Side-chain recognition between a minibinder and flavodoxin

The target is flavodoxin from Desulfarculaceae: MPKVLIVYFSHGGNTRKMAEALAASIEQGGCEVSLKKVAEANLEDLRRADGVLLGAPCYFGSMANPMKTFIDESIPLFGKGELVGKAAGAFASTGGIGGGGELTILSMLHGLLIHGMVVQGLRKGGHFGPLAIGEPDQRVMDECAAYGAQFAELVNKLAV

The starting binder, which is the first baseline: SRPLTEEEYAERWAALRRFERLIAEYAAAARRIEAGIDPEEAAEEAEELLESMADTLQHFNSVNLRN

The two are predicted to dock like this:
Amino acid sequence: MPKVLIVYFSHGGNTRKMAEALAASIEQGGCEVSLKKVAEANLEDLRRADGVLLGAPCYFGSMANPMKTFIDESIPLFGKGELVGKAAGAFASTGGIGGGGELTILSMLHGLLIHGMVVQGLRKGGHFGPLAIGEPDQRVMDECAAYGAQFAELVNKLAV
Amino acid sequence: SRPLTEEEYAERWAALRRFERLIAEYAAAARRIEAGIDPEEAAEEAEELLESMADTLQHFNSVNLRN
Repeated sequence: MPKVLIVYFSHGGNTRKMAEALAASIEQGGCEVSLKKVAEANLEDLRRADGVLLGAPCYFGSMANPMKTFIDESIPLFGKGELVGKAAGAFASTGGIGGGGELTILSMLHGLLIHGMVVQGLRKGGHFGPLAIGEPDQRVMDECAAYGAQFAELVNKLAV
Repeated sequence: SRPLTEEEYAERWAALRRFERLIAEYAAAARRIEAGIDPEEAAEEAEELLESMADTLQHFNSVNLRN
């Protein structure tokens, strides 16, 4: 059974709610999910995973610092390409409407792409991951479920 | 999986540098939309950039999955 690691930072609980919805949907898609706060995740978690999702709130136009620190600390896995070919995705929450939420998702994806991970391009005009503005409403929770199902499909195709 | 060849590394890095440039252009378009500076043109540019980023990811993925 393919393994998905979801690593999240959440101060007010909004990003955590999204992570929980993603986890449930991915499990229904036939993957084993490890859901961890960023402070609890380590390099061995990344090594064991077939797919990785990162979630963080947008602080000052970028990801919250604990998530950036986790990405920076993953550098020991870069040299031998230990994450190459694994599925990757990202999700975010923000306090307001604007470009900061989408850019936060893209910057997390950028770090995962540097590792050589696989990010699935979305439909024309679509976003690159679930984004909540404020508390996640039903529309956002449905988006998390749909994205999780799609991510599980990607992981199942890549995990051989 | 096998290590990437030098050519595969070069293709991967080229696609990644293109993705980085597209992110920067997207951020600039998003700022124009928020500022109300030619917002219809900026929104059209932003959508084209998202499509270009998706195309770039598809190419990046093809290099990483050639095994």

All structures and binding changes here are computed from predicted interfaces, and none is measured.

1. E20->L/L57->V alters both binder helices. E20, in helix 1, lies against target H110 and hydrogen-bonds to it, while L57, in helix 2, touches target L113, V119 and F128. The mutant ranks lower than the baseline. The model cannot place it reliably, so its contacts are unknown. Valine may be too short to span the three hydrophobic residues that leucine reaches, though the effects of the two mutations cannot be separated.

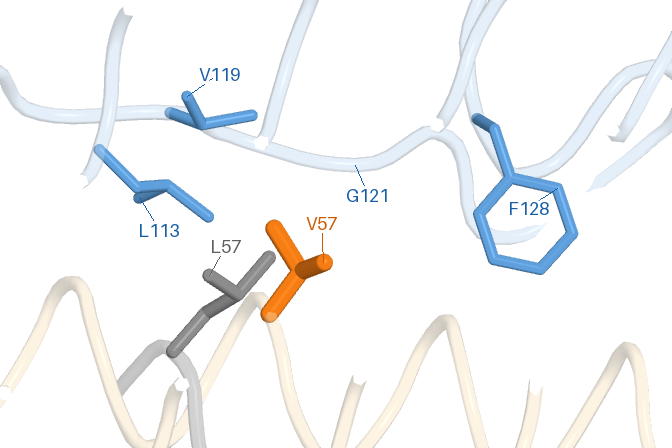
L57->V beside target L113, V119, G121 and F128, with the old side chain gray, the new one orange and target residues blue. Dashes in these pictures mark polar contacts in a single prediction; the text goes by what most predictions agree on, which may be fewer bonds.

2. In A27->W/L57->Q, a helix 1 alanine that meets target L103 is replaced, along with the same helix 2 leucine. Predicted affinity falls, and no dependable pose emerges. Glutamine would bring a polar amide into a hydrophobic patch, and tryptophan may not fit where a methyl group sits.

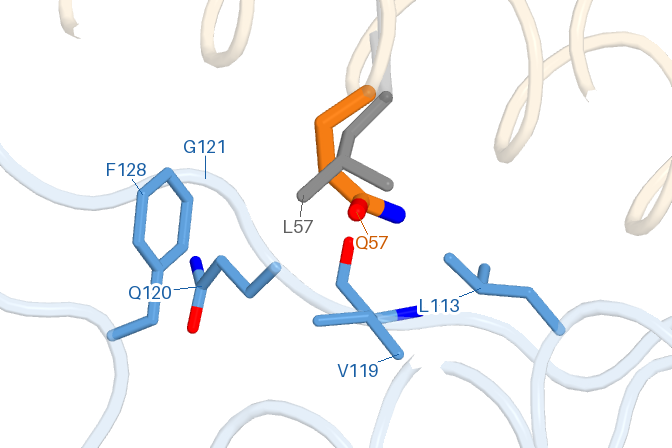
L57->Q, laid onto the baseline pose, near target L113, V119 and F128.

3. Y26->R/E51->Y replaces a helix 1 tyrosine resting on target E102 and L103, and a helix 2 glutamate with no lasting target contact. By the model, the mutant is less likely to bind. Its placement is uncertain. Arginine could in principle pair with target E102, but it probably covers L103 less well than an aromatic ring does.

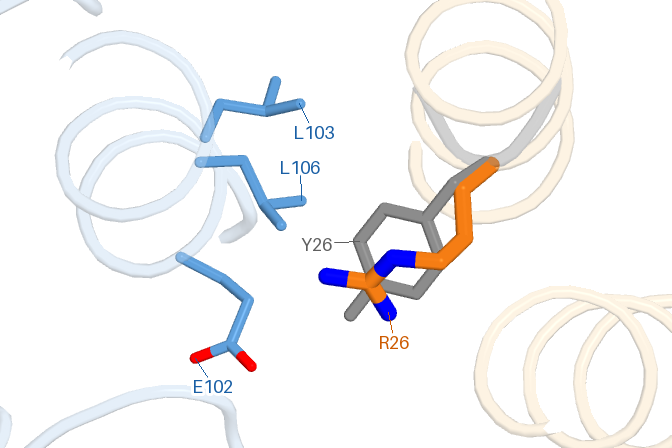
Y26->R, superimposed on the baseline pose, with target E102, L103 and L106.

4. R12->Y/N67->R changes a helix 1 arginine that only grazes target residues L113 to G116, and the binder's terminal loop residue, which has no steady partner. Predicted affinity rises sharply, and this mutant becomes the baseline. Y12 lies against target L113 and G116 and hydrogen-bonds to the L113 backbone, while R67 brushes target V84 and G85. Elsewhere, binder F19 gains target H110, binder N64 takes over from N61 against target V118, and binder L65 leaves target L158. The tyrosine, offering both a flat surface and a hydroxyl, is the likelier contributor, but it is not tested alone.

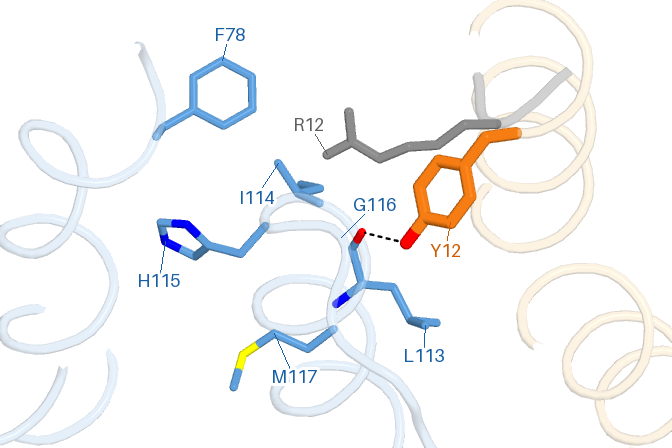
R12->Y with target F78 and the stretch from L113 to M117.

5. Y12->I/D55->W exchanges that tyrosine, with its bond to the target backbone, and a helix 2 aspartate that forms a salt bridge with target R123. The mutant ranks far lower and has no trustworthy pose. Isoleucine lacks the hydroxyl and tryptophan lacks the charge, so the loss of either polar link could be responsible.

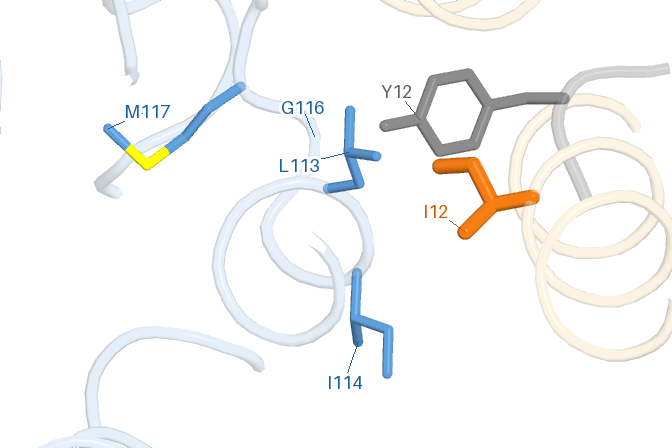
Y12->I beside target L113, I114, G116 and M117.

6. W13->M/Y26->K puts flexible chains in place of two helix 1 rings: W13, which touches target F78, and Y26, which covers target E102 and L103. The pair is predicted to impair binding severely. The model settles on no clear arrangement. As with arginine, a positive charge at position 26 seems a poor substitute for a ring, although losing the tryptophan may also matter.

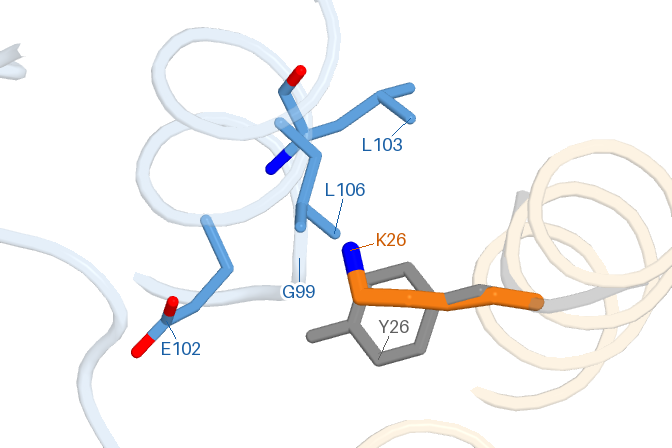
Y26->K, overlaid on the baseline pose, near target G99, E102, L103 and L106.

7. I23->H/D55->E involves a helix 1 isoleucine touching target L106 and H110, and the aspartate paired with target R123. Predicted affinity falls. H23 keeps target L106 but trades H110 for S107, E55 finds no steady partner, and binder Y26 gains target L106. The salt bridge disappears although the charge is preserved, which suggests that it depends on side-chain length. Histidine may also be too polar for a site beside leucine.

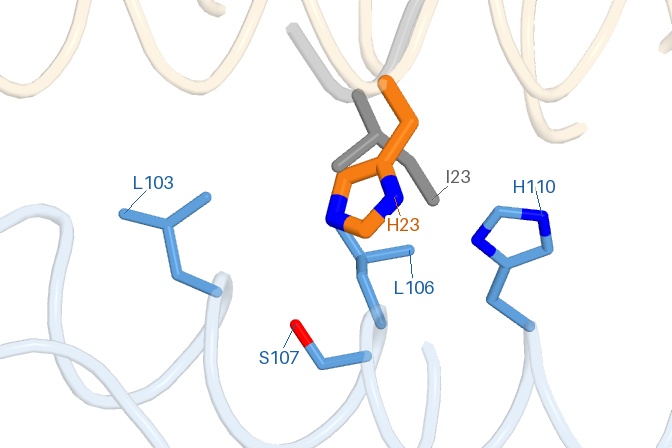
I23->H among target L103, L106, S107 and H110.

8. A30->L/N64->M replaces a helix 1 alanine that scarcely reaches target G99, and a helix 2 asparagine lying on target V118. By the model, the mutant is much more likely to bind, and both mutations are carried forward. L30 now rests on target G99, M64 keeps target V118, and binder F19 and Y26 both gain target L106. Larger nonpolar side chains plausibly fit these target loops more closely, though the share of each is unknown.

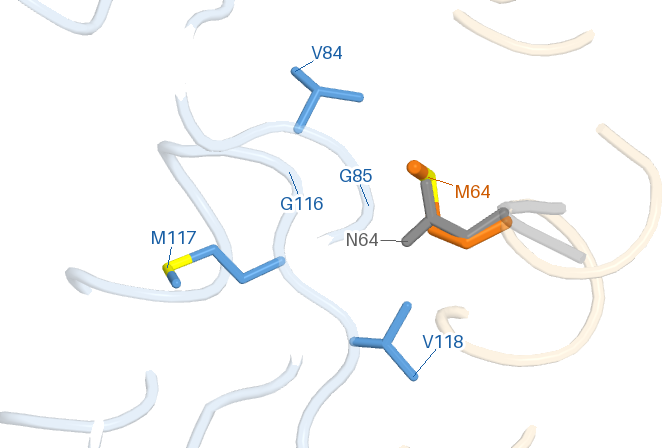
N64->M beside target V84, G85, G116 and V118.

9. Y26->N/M64->S acts on the ring covering target E102, L103 and L106, and on the methionine against target V118. Predicted affinity falls steeply, and the mutant cannot be positioned with confidence. Both replacements are short and polar, and would probably leave hydrophobic target surface uncovered.

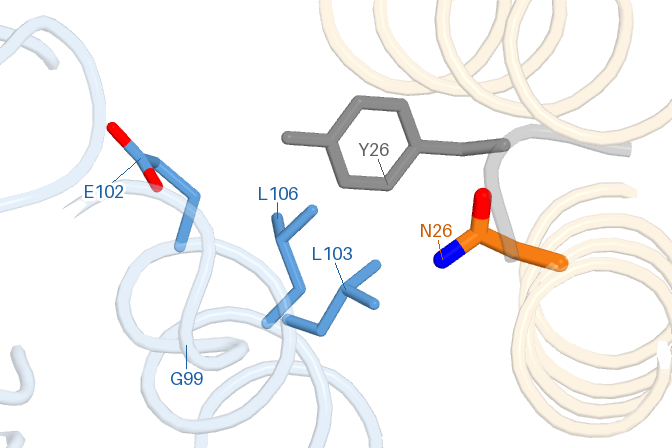
Y26->N with target G99, E102, L103 and L106.

10. L16->F/R67->K changes a helix 1 leucine seated on target L113 and I114, and the terminal arginine that skims target V84 and G85. The mutant ranks far below the baseline, with no reliable contacts to inspect. Since lysine retains the charge at a peripheral site, the bulk of a rigid ring at position 16 is the more plausible cause.

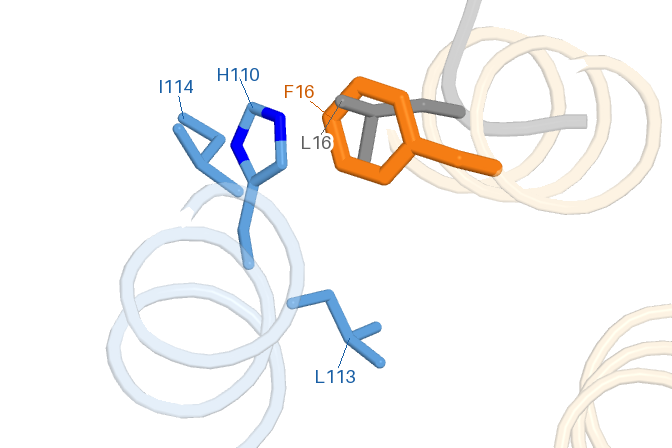
L16->F next to target H110, L113 and I114.

11. In Y9->W/M53->L, the old helix 1 tyrosine has no persistent target contact, while the helix 2 methionine meets target L106 and F128. The pair is predicted to improve binding and joins the baseline. W9 reaches target V84, and L53 keeps both of methionine's partners, although binder L16 loses target L113 and binder I23 loses target H110. The benefit may come from the larger ring's reach, or from leucine filling the same site with less flexibility to lose.

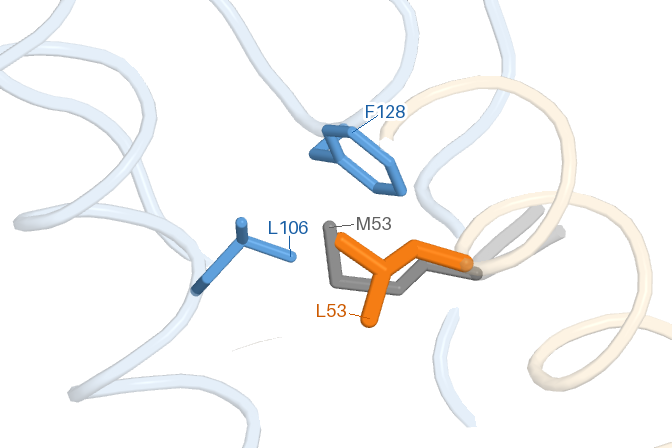
M53->L against target L106 and F128.

12. L16->K/L53->F substitutes two binder leucines, the first touching target I114 and the second target L106 and F128. The model rates this mutant much less likely to bind. Both new residues keep those partners, while binder E20 loses its hydrogen bond to target H110 and binder I23 regains contact with that histidine. These shifts hardly explain so large a drop. Partial burial of lysine's charge, or crowding by phenylalanine, might.

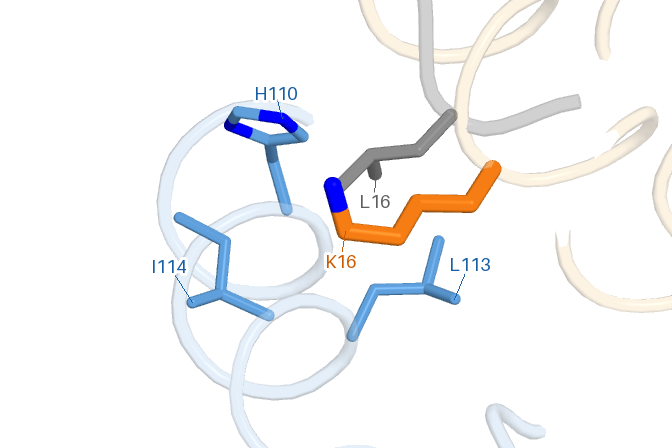
L16->K near target H110, L113 and I114.

13. F19->Q/A54->V alters a helix 1 phenylalanine spanning target L106, H110 and L113, and a helix 2 alanine against target F128. Predicted affinity falls by a wide margin. Q19 hydrogen-bonds to target H110 but gives up the ring's packing, and V54 stays on target F128. Binder W13 and I23 pick up target F78 and H110, respectively. A new hydrogen bond apparently does not repay the lost hydrophobic cover, though valine's extra bulk could contribute.

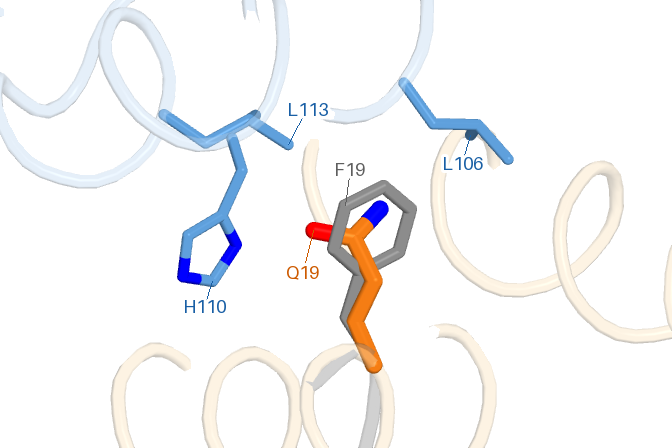
F19->Q facing target L106, H110 and L113.

14. F19->V/L30->E changes the same phenylalanine, together with the leucine on target G99. The mutant ranks much lower. V19 only just reaches target L113, E30 makes no stable contact, and binder Y26 loses target L106. Valine is nonpolar, so the result suggests that position 19 needs size as well as hydrophobicity, but the new charge at position 30 clouds the comparison.

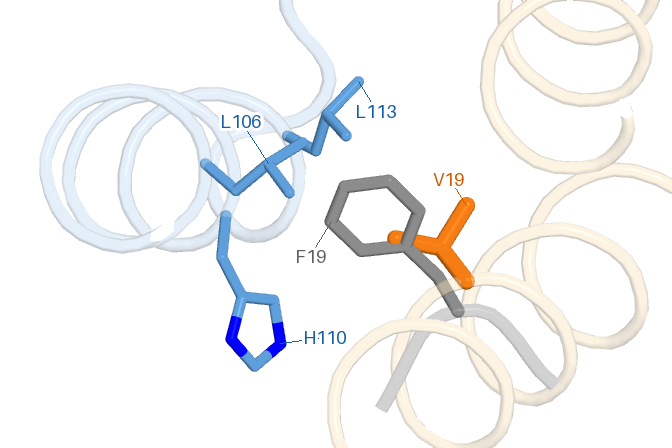
F19->V alongside target L106, H110 and L113.

15. E20->G/F60->L removes the side chain that touches and hydrogen-bonds to target H110, and shrinks a helix 2 residue on target L113. Predicted affinity rises, making this the new baseline. G20 makes only glancing contact with target H110, and L60 retains target L113. Binder L16 gains target H110 and L113, binder W13 gains target F78, and binder F19 loses target L106. Smaller side chains may let their neighbors settle closer. The glutamate's hydrogen bond appears dispensable here, which casts more suspicion on L57->V in the first mutant.

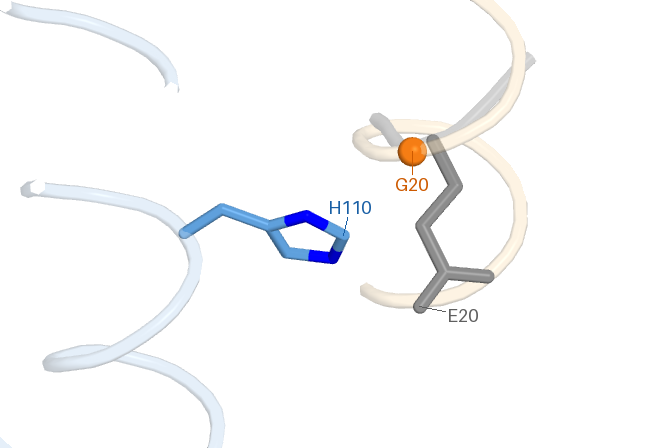
E20->G opposite target H110.

16. Y12->T/L50->V replaces the tyrosine that bonds to the target L113 backbone and lies on G116, plus a helix 2 leucine at the fringe of target L106 and F128. The mutations are predicted to impair binding greatly, and the pose is unresolved. Threonine has a hydroxyl but, like isoleucine earlier, probably lacks the reach of tyrosine.

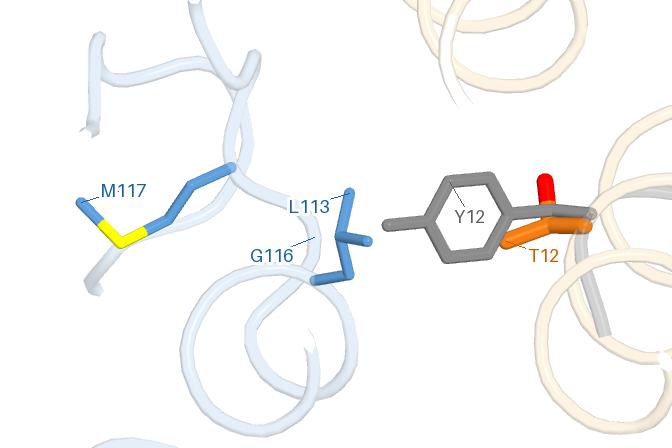
Y12->T, placed on the baseline pose, with target L113, G116 and M117.

17. S52->Q/M64->I lies wholly in helix 2, where S52 has no regular partner and M64 touches target V84, G85, G116 and V118. Predicted affinity is essentially unchanged, and the baseline is retained. Q52 also lacks a steady contact, while I64 keeps only target G116 and V118. Nonpolar contact with that loop may be what matters most at position 64.

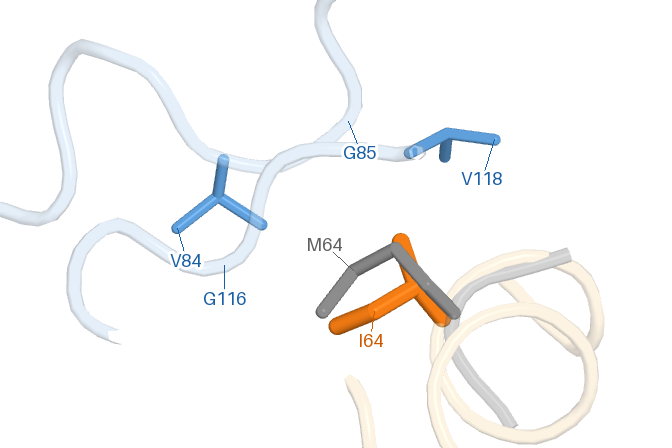
M64->I among target V84, G85, G116 and V118.

The best design overall is mutant 15, which ranks far higher than the start and has a confidently predicted interface. It carries Y9->W/R12->Y/E20->G/A30->L/M53->L/F60->L/N64->M/N67->R.

Its sequence is: SRPLTEEEWAEYWAALRRFGRLIAEYAAALRRIEAGIDPEEAAEEAEELLESLADTLQHLNSVMLRR

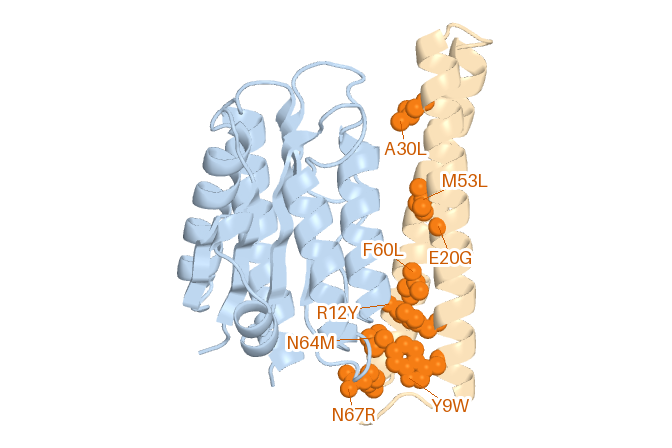
The final complex, with the target pale blue, the binder pale orange and side chains that differ from the start as orange spheres.

The predictions favor a largely hydrophobic binder face along the target helix bearing L103, L106, H110, L113 and I114. Because mutations come in pairs, each positional preference is an inference. In binder helix 1, the favored set includes a tyrosine at 12 that reaches the target L113 backbone, aromatic rings at 13, 19 and 26, and medium aliphatic side chains at 16 and 23. In helix 2, leucines at 53, 57 and 60 together cover target L106, L113, V119 and F128, while binder N61, never varied, bonds to the target V119 backbone. Against the target's loops, the model favors tryptophan at binder position 9, leucine at 30 and methionine at 64, where isoleucine also seems tolerated.

The predictions argue against shortening binder positions 12, 19 or 57, replacing the ring at 26 with a charged or small polar group, adding bulk at 16 or 27, and putting charged or polar side chains in the hydrophobic face. Close nonpolar fit appears to count for more than a hydrogen bond to target H110.